# Fitting a nanobody to a bacterial DUF2283 protein

How does a binder cover a greasy surface without burying the charges around it? This site on a bacterial DUF2283 domain-containing protein presents leucines, isoleucines and a phenylalanine, bordered by lysines and acidic residues. Nonpolar groups gain from close packing, while polar groups need water or a partner.

The binder is a 120-residue nanobody (VHH). All structures and binding outcomes here are predicted from models of the complex, not measured.

Target sequence: MKPQVKYNKNSNILSIKLSKKKSVDSEIKGNIVIDFDENGEIVNIEIMKINLNEFAKIQKLASLRDLVKV

Starting nanobody: QVQLQESGGGLVQPGGSLRLSCAASGSISDLVLLGWYRQDPGKGRELVALIIFKEYINYAGSVKGRFTISRDNAKNTVYLEMSSLKPEDTAVYYCNAQGISGLSPSERFWGQGTQVTVSS

Numbering is sequential along each chain. At the start, the binder's CDR2 loop sets I52, F53 and Y56 against the target's aliphatic residues. Binder framework residue L47 meets target F36, and R108 in CDR3 forms a salt bridge with target E41. Each variant is built on and compared with the working design, the best so far.

## K54W/I57E/N58Y/I100Y

Is this variant better, worse or tied?

Result: A predicted tie, so the working design stays. In CDR2, W54 gives up a hydrogen bond to the backbone of target L61 but lies against L61, A62 and R65. Binder Y58 adds a hydrogen bond to target E27, while E57 only grazes the target. In CDR3, Y100 loses the isoleucine's contacts with target P3, V5 and L64. Gains and losses may cancel.

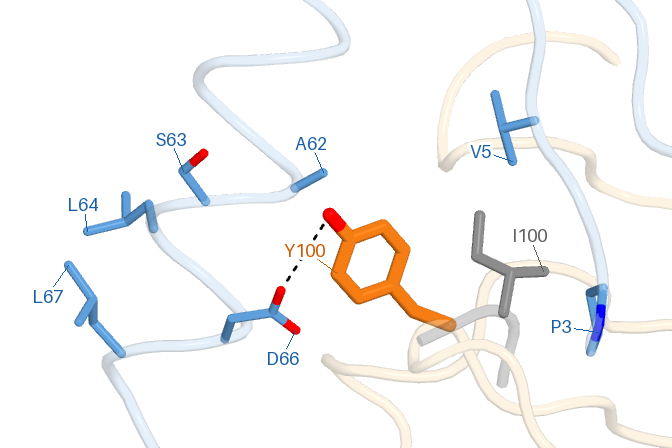
I100Y near target P3, V5, A62 and L64, with the old side chain gray, the new one orange and target residues blue. Here and below, any dashes link polar atoms that lie close in one sampled model; the description keeps to bonds found in a majority of the models.

## E55T/Y56R

How does this pair alter the interaction?

Result: It is predicted to be greatly diminished, and the pair is dropped. No reliable complex emerges. Binder E55 originally touches target L61, and Y56 rests on target I32, I47 and I58. Arginine would bring a charge into that greasy patch, a plausible cost.

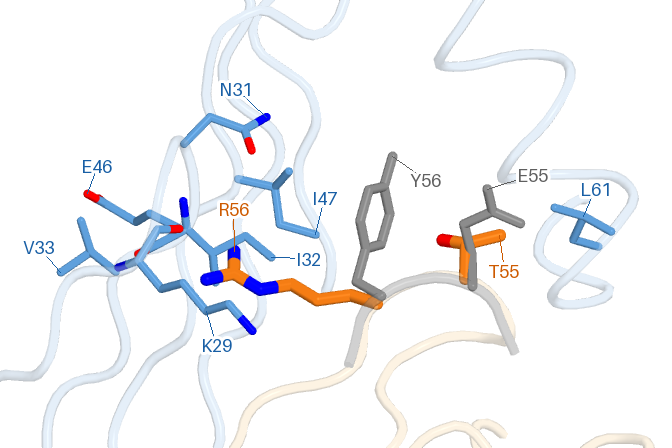
Y56R and E55T overlaid on the earlier pose, near target I32, I47 and L61.

## L33V/F53Y/Y59K

Does this variant bind more tightly or more loosely?

Result: More loosely, by prediction, and it is set aside. Its placement is uncertain. Binder F53 normally sits among target L14, I16, I58, A62 and L64, where a hydroxyl may lack a partner. Valine also shortens CDR1's reach toward target L18 and I45, while binder Y59 has little contact to lose.

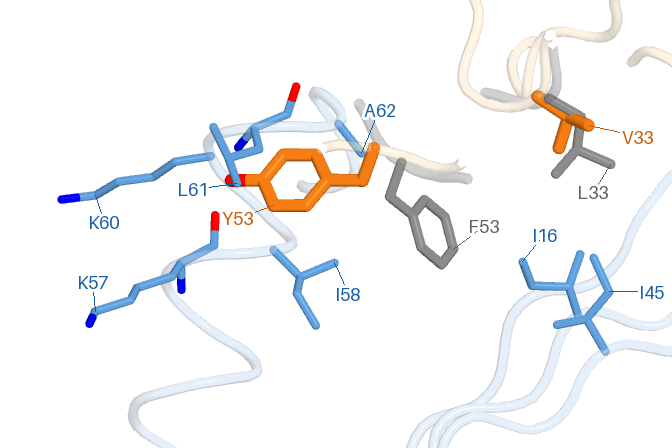
F53Y and L33V overlaid on the earlier pose, near target I16, I45 and I58.

## L50I/F53Y/I57V

Are these mutations likely to reinforce the interaction?

Result: No, they likely undermine it severely and are discarded. The model finds no dependable pose. Binder L50 only skims the target and I57 makes no steady contact, so suspicion again falls on the added hydroxyl at 53, although F53Y is not isolated.

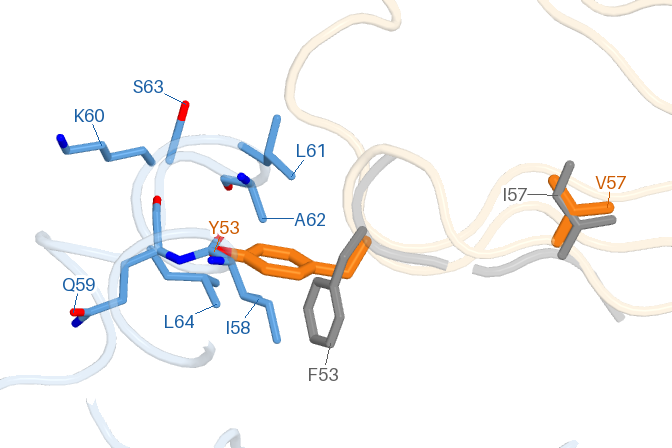
F53Y and I57V overlaid on the earlier pose, near target I58, A62 and L64.

## D30Y/I52M/Y56P/G99I

What is the predicted effect on complex formation?

Result: It is predicted to be strongly disfavored, and nothing is kept. The binder has no settled position. Proline removes the ring that covers target I32, I47 and I58, and may distort CDR2. Methionine replaces binder I52 against target I45, while binder D30 and G99 have little or no contact beforehand. The blame cannot be divided.

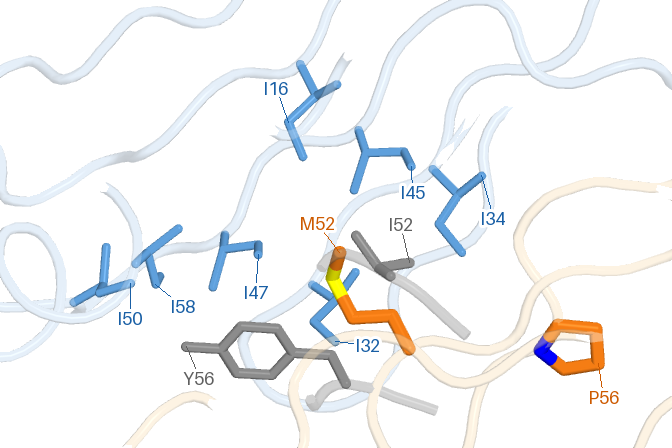
I52M and Y56P near target I32, I45, I47 and I58.

## K54L/Y56F/S101P

What is the verdict on this trio?

Result: Detrimental in the model, so the working design stands. No trustworthy pose shows why. Binder K54 originally hydrogen-bonds to the backbone of target L61, Y56F removes only a hydroxyl, and proline could constrain CDR3 at a position with no steady contact.

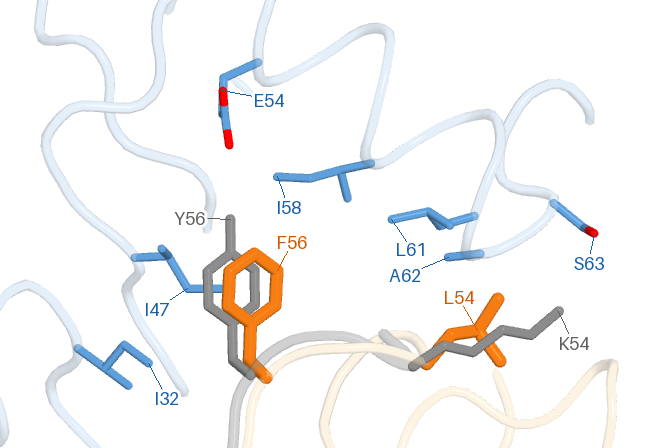
Y56F and K54L overlaid on the earlier pose, near target I32, I47 and L61.

## I52Y/F53V/Y56F

Does this variant count as better, worse or a tie?

Result: Far worse in prediction, and it is dropped. Three neighbors in the binder's hydrophobic contact change together, and docking becomes unreliable. Tyrosine may crowd target I45, while valine may be too short to reach target L14 and I16.

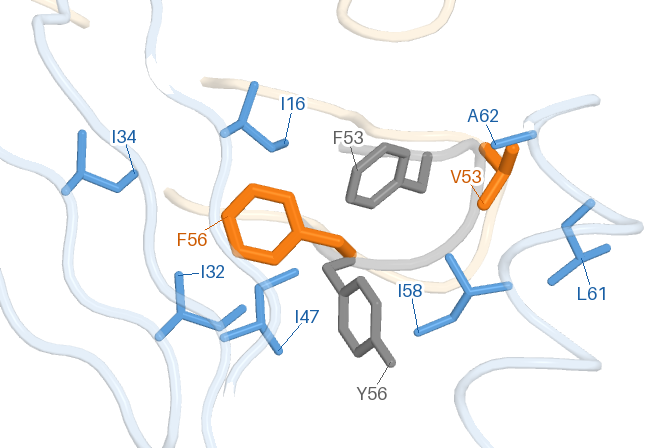
F53V and Y56F overlaid on the earlier pose, near target I16, I47 and I58.

## F53L/I100L

What do these mutations do to the interaction?

Result: They leave it about the same in the model and are not adopted. Binder L53 keeps target I16 and I58 but loses L14, A62 and L64. Binder L100 keeps target P3 and L64 but loses V5. Leucine apparently supplies enough nonpolar bulk, so a ring at 53 seems dispensable.

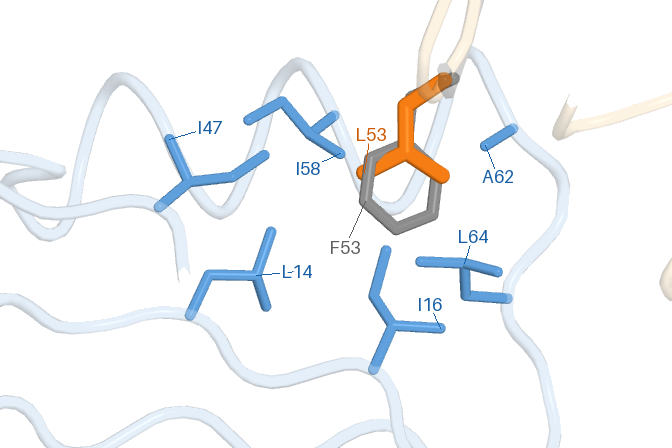
F53L among target L14, I16, I58 and L64.

## E55R/Y56G/Y59T

Is binding tighter or looser with these mutations?

Result: Much looser, as predicted, and the variant is discarded. No credible complex forms. Glycine strips away the side chain covering target I32, I47 and I58, probably the main cost. The charge reversal beside target L61 and the smaller side chain at binder position 59 may contribute.

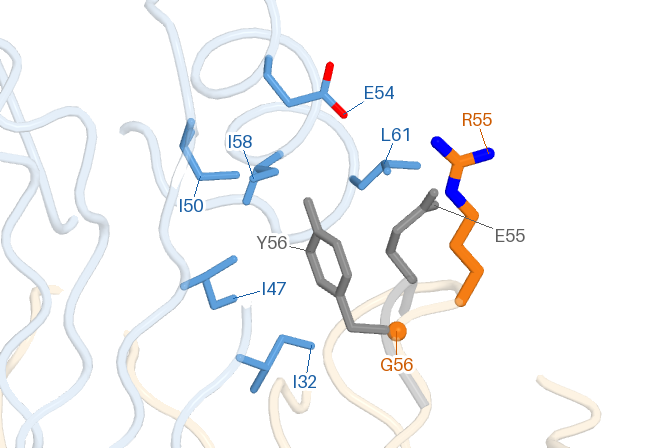
E55R and Y56G overlaid on the earlier pose, near target I32, I47 and L61.

## I52F/K54D/I57R

Is this set likely to strengthen the interaction?

Result: No, it likely weakens it greatly and is left behind. The pose is unresolved. Like tyrosine earlier, phenylalanine at binder position 52 may fit poorly against target I45. Aspartate also reverses the charge beside target L61, and arginine adds one where the binder had no steady contact.

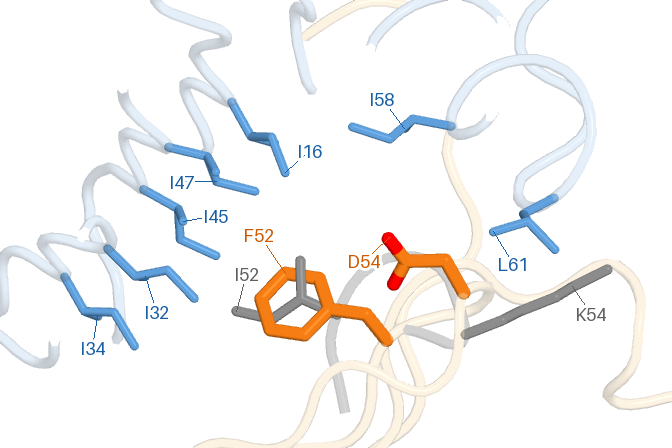
I52F and K54D overlaid on the earlier pose, near target I45, I47 and L61.

## F53L/N58Y/I100L

How is complex formation expected to respond?

Result: It is predicted to be favored, and this becomes the working design. The two leucines alone tied, which points to N58Y in this background. Asparagine meets only target I34, whereas tyrosine also lies along target E27 and K29 and hydrogen-bonds to E27. A ring with a polar tip seems suited to this boundary between greasy and charged surface. Binder L53 now reaches target L14 and L64 as well, and L100 reaches target V5.

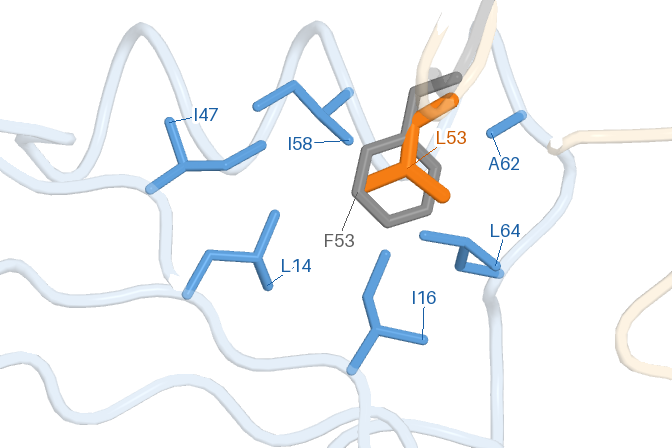
F53L with target L14, I16, I58 and L64.

## G102E/S104R/P105G/S106R

What is the verdict on this CDR3 set?

Result: Predicted to be beneficial, and all four are carried forward. None of the old residues touches the target steadily. Now binder E102 forms a salt bridge with target K2, while R106 lies across target P3 and L18 and hydrogen-bonds to the L18 backbone. Binder G105 skims target P3, R104 stays clear, and L100 takes over target L18 from binder L33. The longer side chains probably extend the interface, though the credit is shared.

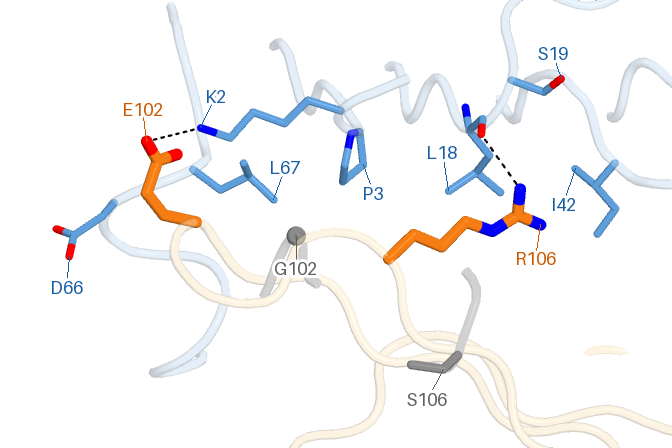
S106R and G102E near target K2, P3 and L18, with the old binder overlaid on the new pose.

## D30S/L33Y/K54W

Better, worse or a tie?

Result: Far worse by prediction, with no reliable pose, so the working design stays. Binder D30 only brushes target S63, and K54W appeared earlier in a tie. That makes L33Y the leading suspect, since its ring may not fit where leucine meets target I45.

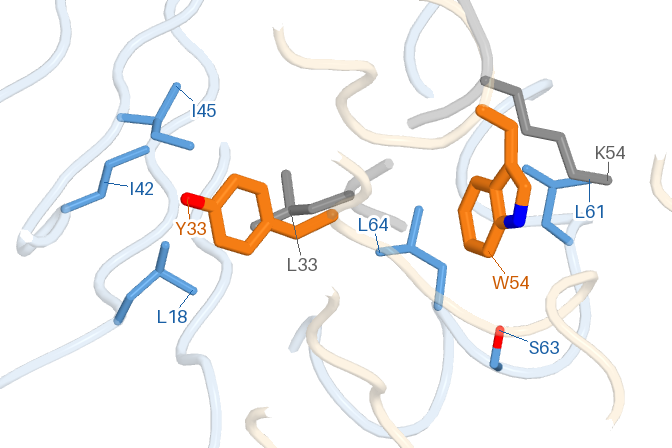
K54W and L33Y near target L18, I45 and L61.

## I57V/Y58A/L100F

How does the interaction change?

Result: It is predicted to be sharply diminished, and the variant is dropped. Binder A58 keeps target K29 but loses E27 and I34, consistent with tyrosine's value there. Binder F100 trades target L18 and a backbone hydrogen bond to target S63 for L64 and L67. Binder position 57 grazes target I32 either way.

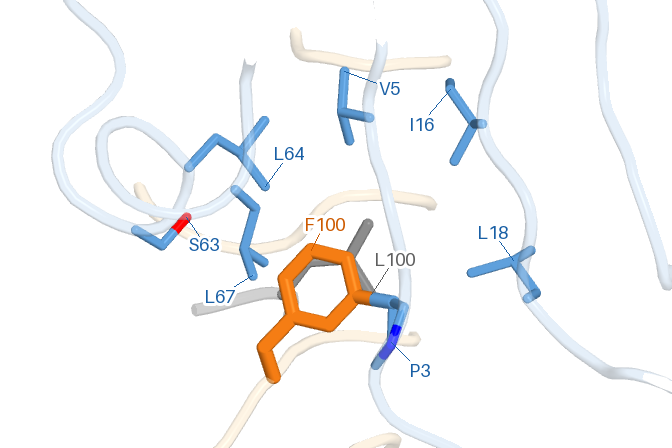
L100F among target P3, L18, S63, L64 and L67.

## V32I/I57P/E102Y

Does this variant hold the target more tightly or more loosely?

Result: More loosely in the model, so it is not kept. Binder Y102 exchanges the salt bridge to target K2 for contact with target D66 and L67, and binder R106 slips off target P3. Contacts at binder positions 32 and 57 are unchanged, although proline could strain CDR2.

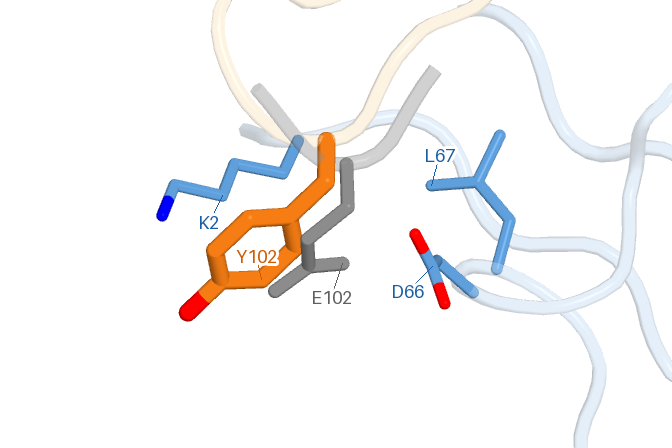
E102Y near target K2, D66 and L67.

## V32I/K54Q/L100I/E102T

Is reinforcement likely here?

Result: No, binding is likely left about as is, and the working design stays. Binder T102 touches target K2 without a salt bridge, so that pairing appears dispensable. Binder I100 shifts toward target S63, L64 and L67, and R106 loses target P3 and L18. In possible compensation, binder I32 reaches target P3, and binder L33 and Q98 cover target L18. Binder Q54 still meets target L61.

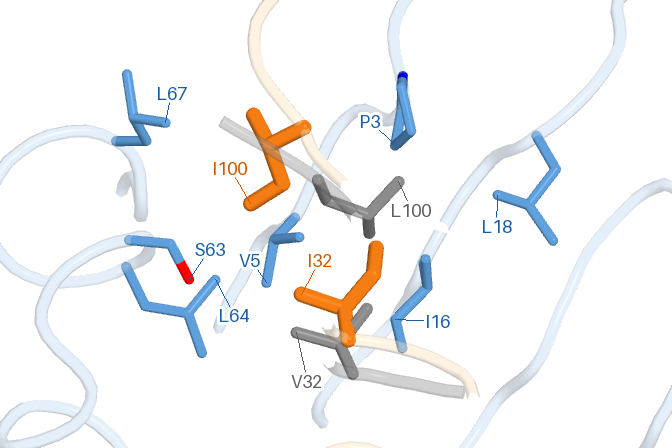
L100I and V32I near target P3, L18, L64 and L67.

## S29D/G99R

What is predicted for complex formation?

Result: It is predicted to be favored, and both mutations join the working design. Binder D29 in CDR1 just brushes target L61, and R99 in CDR3 grazes target S63, where neither position had steady contact. Such faint contacts do not explain the gain.

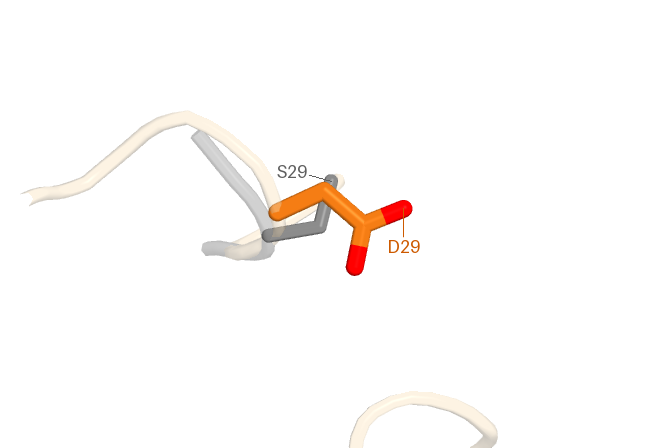
S29D, with no target residue close enough to draw.

## K54Q/Q98D/L103S

What is the verdict on these mutations?

Result: Beneficial in prediction, and all three are kept. Binder Q54 eases away from target L61, while D98 and S103 make no steady contact. Elsewhere, binder L53 gains target L14 and R99 settles against target S63, though R106 loses its hydrogen bond to target L18. Any benefit may be indirect, and no single mutation can claim it.

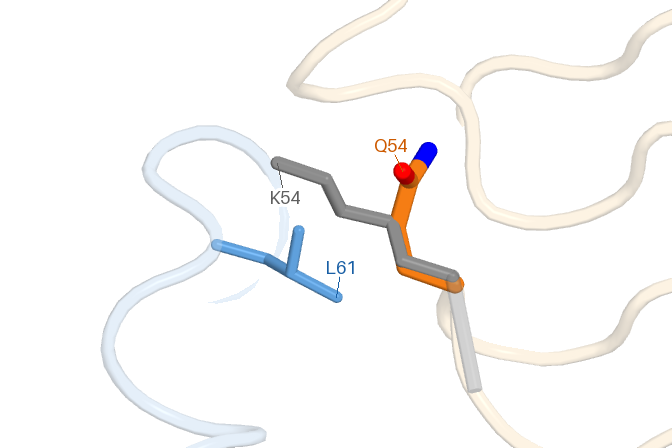
K54Q beside target L61.

## What this target wants

That last variant is the overall best, predicted to bind far better than the start, with a confidently modeled interface. It carries S29D/F53L/K54Q/N58Y/Q98D/G99R/I100L/G102E/L103S/S104R/P105G/S106R.

Final sequence: QVQLQESGGGLVQPGGSLRLSCAASGSIDDLVLLGWYRQDPGKGRELVALIILQEYIYYAGSVKGRFTISRDNAKNTVYLEMSSLKPEDTAVYYCNADRLSESRGRERFWGQGTQVTVSS

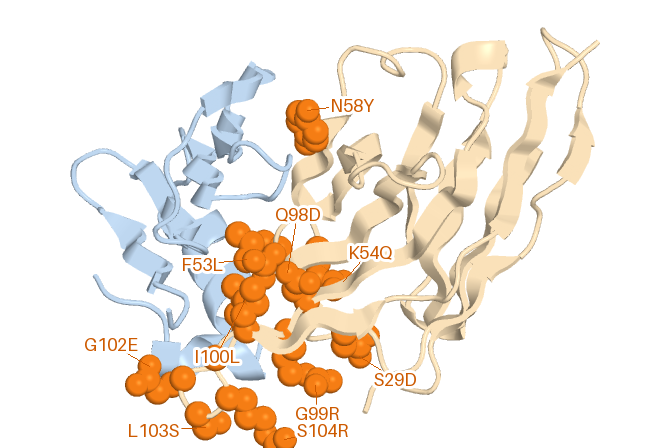
The whole final complex, with the target pale blue, the binder pale orange and side chains that differ from the start as orange spheres.

The predictions favor a hydrophobic core built on CDR2: binder I52 against target I32, I45 and I47, leucine or phenylalanine at 53 against target L14, I16 and I58, and Y56 against target I47 and I50. Binder V32, L33 and L47 extend this cover over target L64, I45 and F36.

At the rim, they favor long side chains with polar ends: binder Y58 across target E27 and I34, R106 over target P3 and L18, and R108 paired with target E41. Binder L100 supplies aliphatic bulk against target P3 and L18. Backbone hydrogen bonds link binder D30 and L100 to target S63, and binder E102 to target K2, in place of the earlier salt bridge.

The predictions discourage replacing binder L33, I52 or Y56, putting tyrosine or valine at 53, and cutting Y58 down to alanine. Each of these changes came with other mutations, so the warnings remain inferences.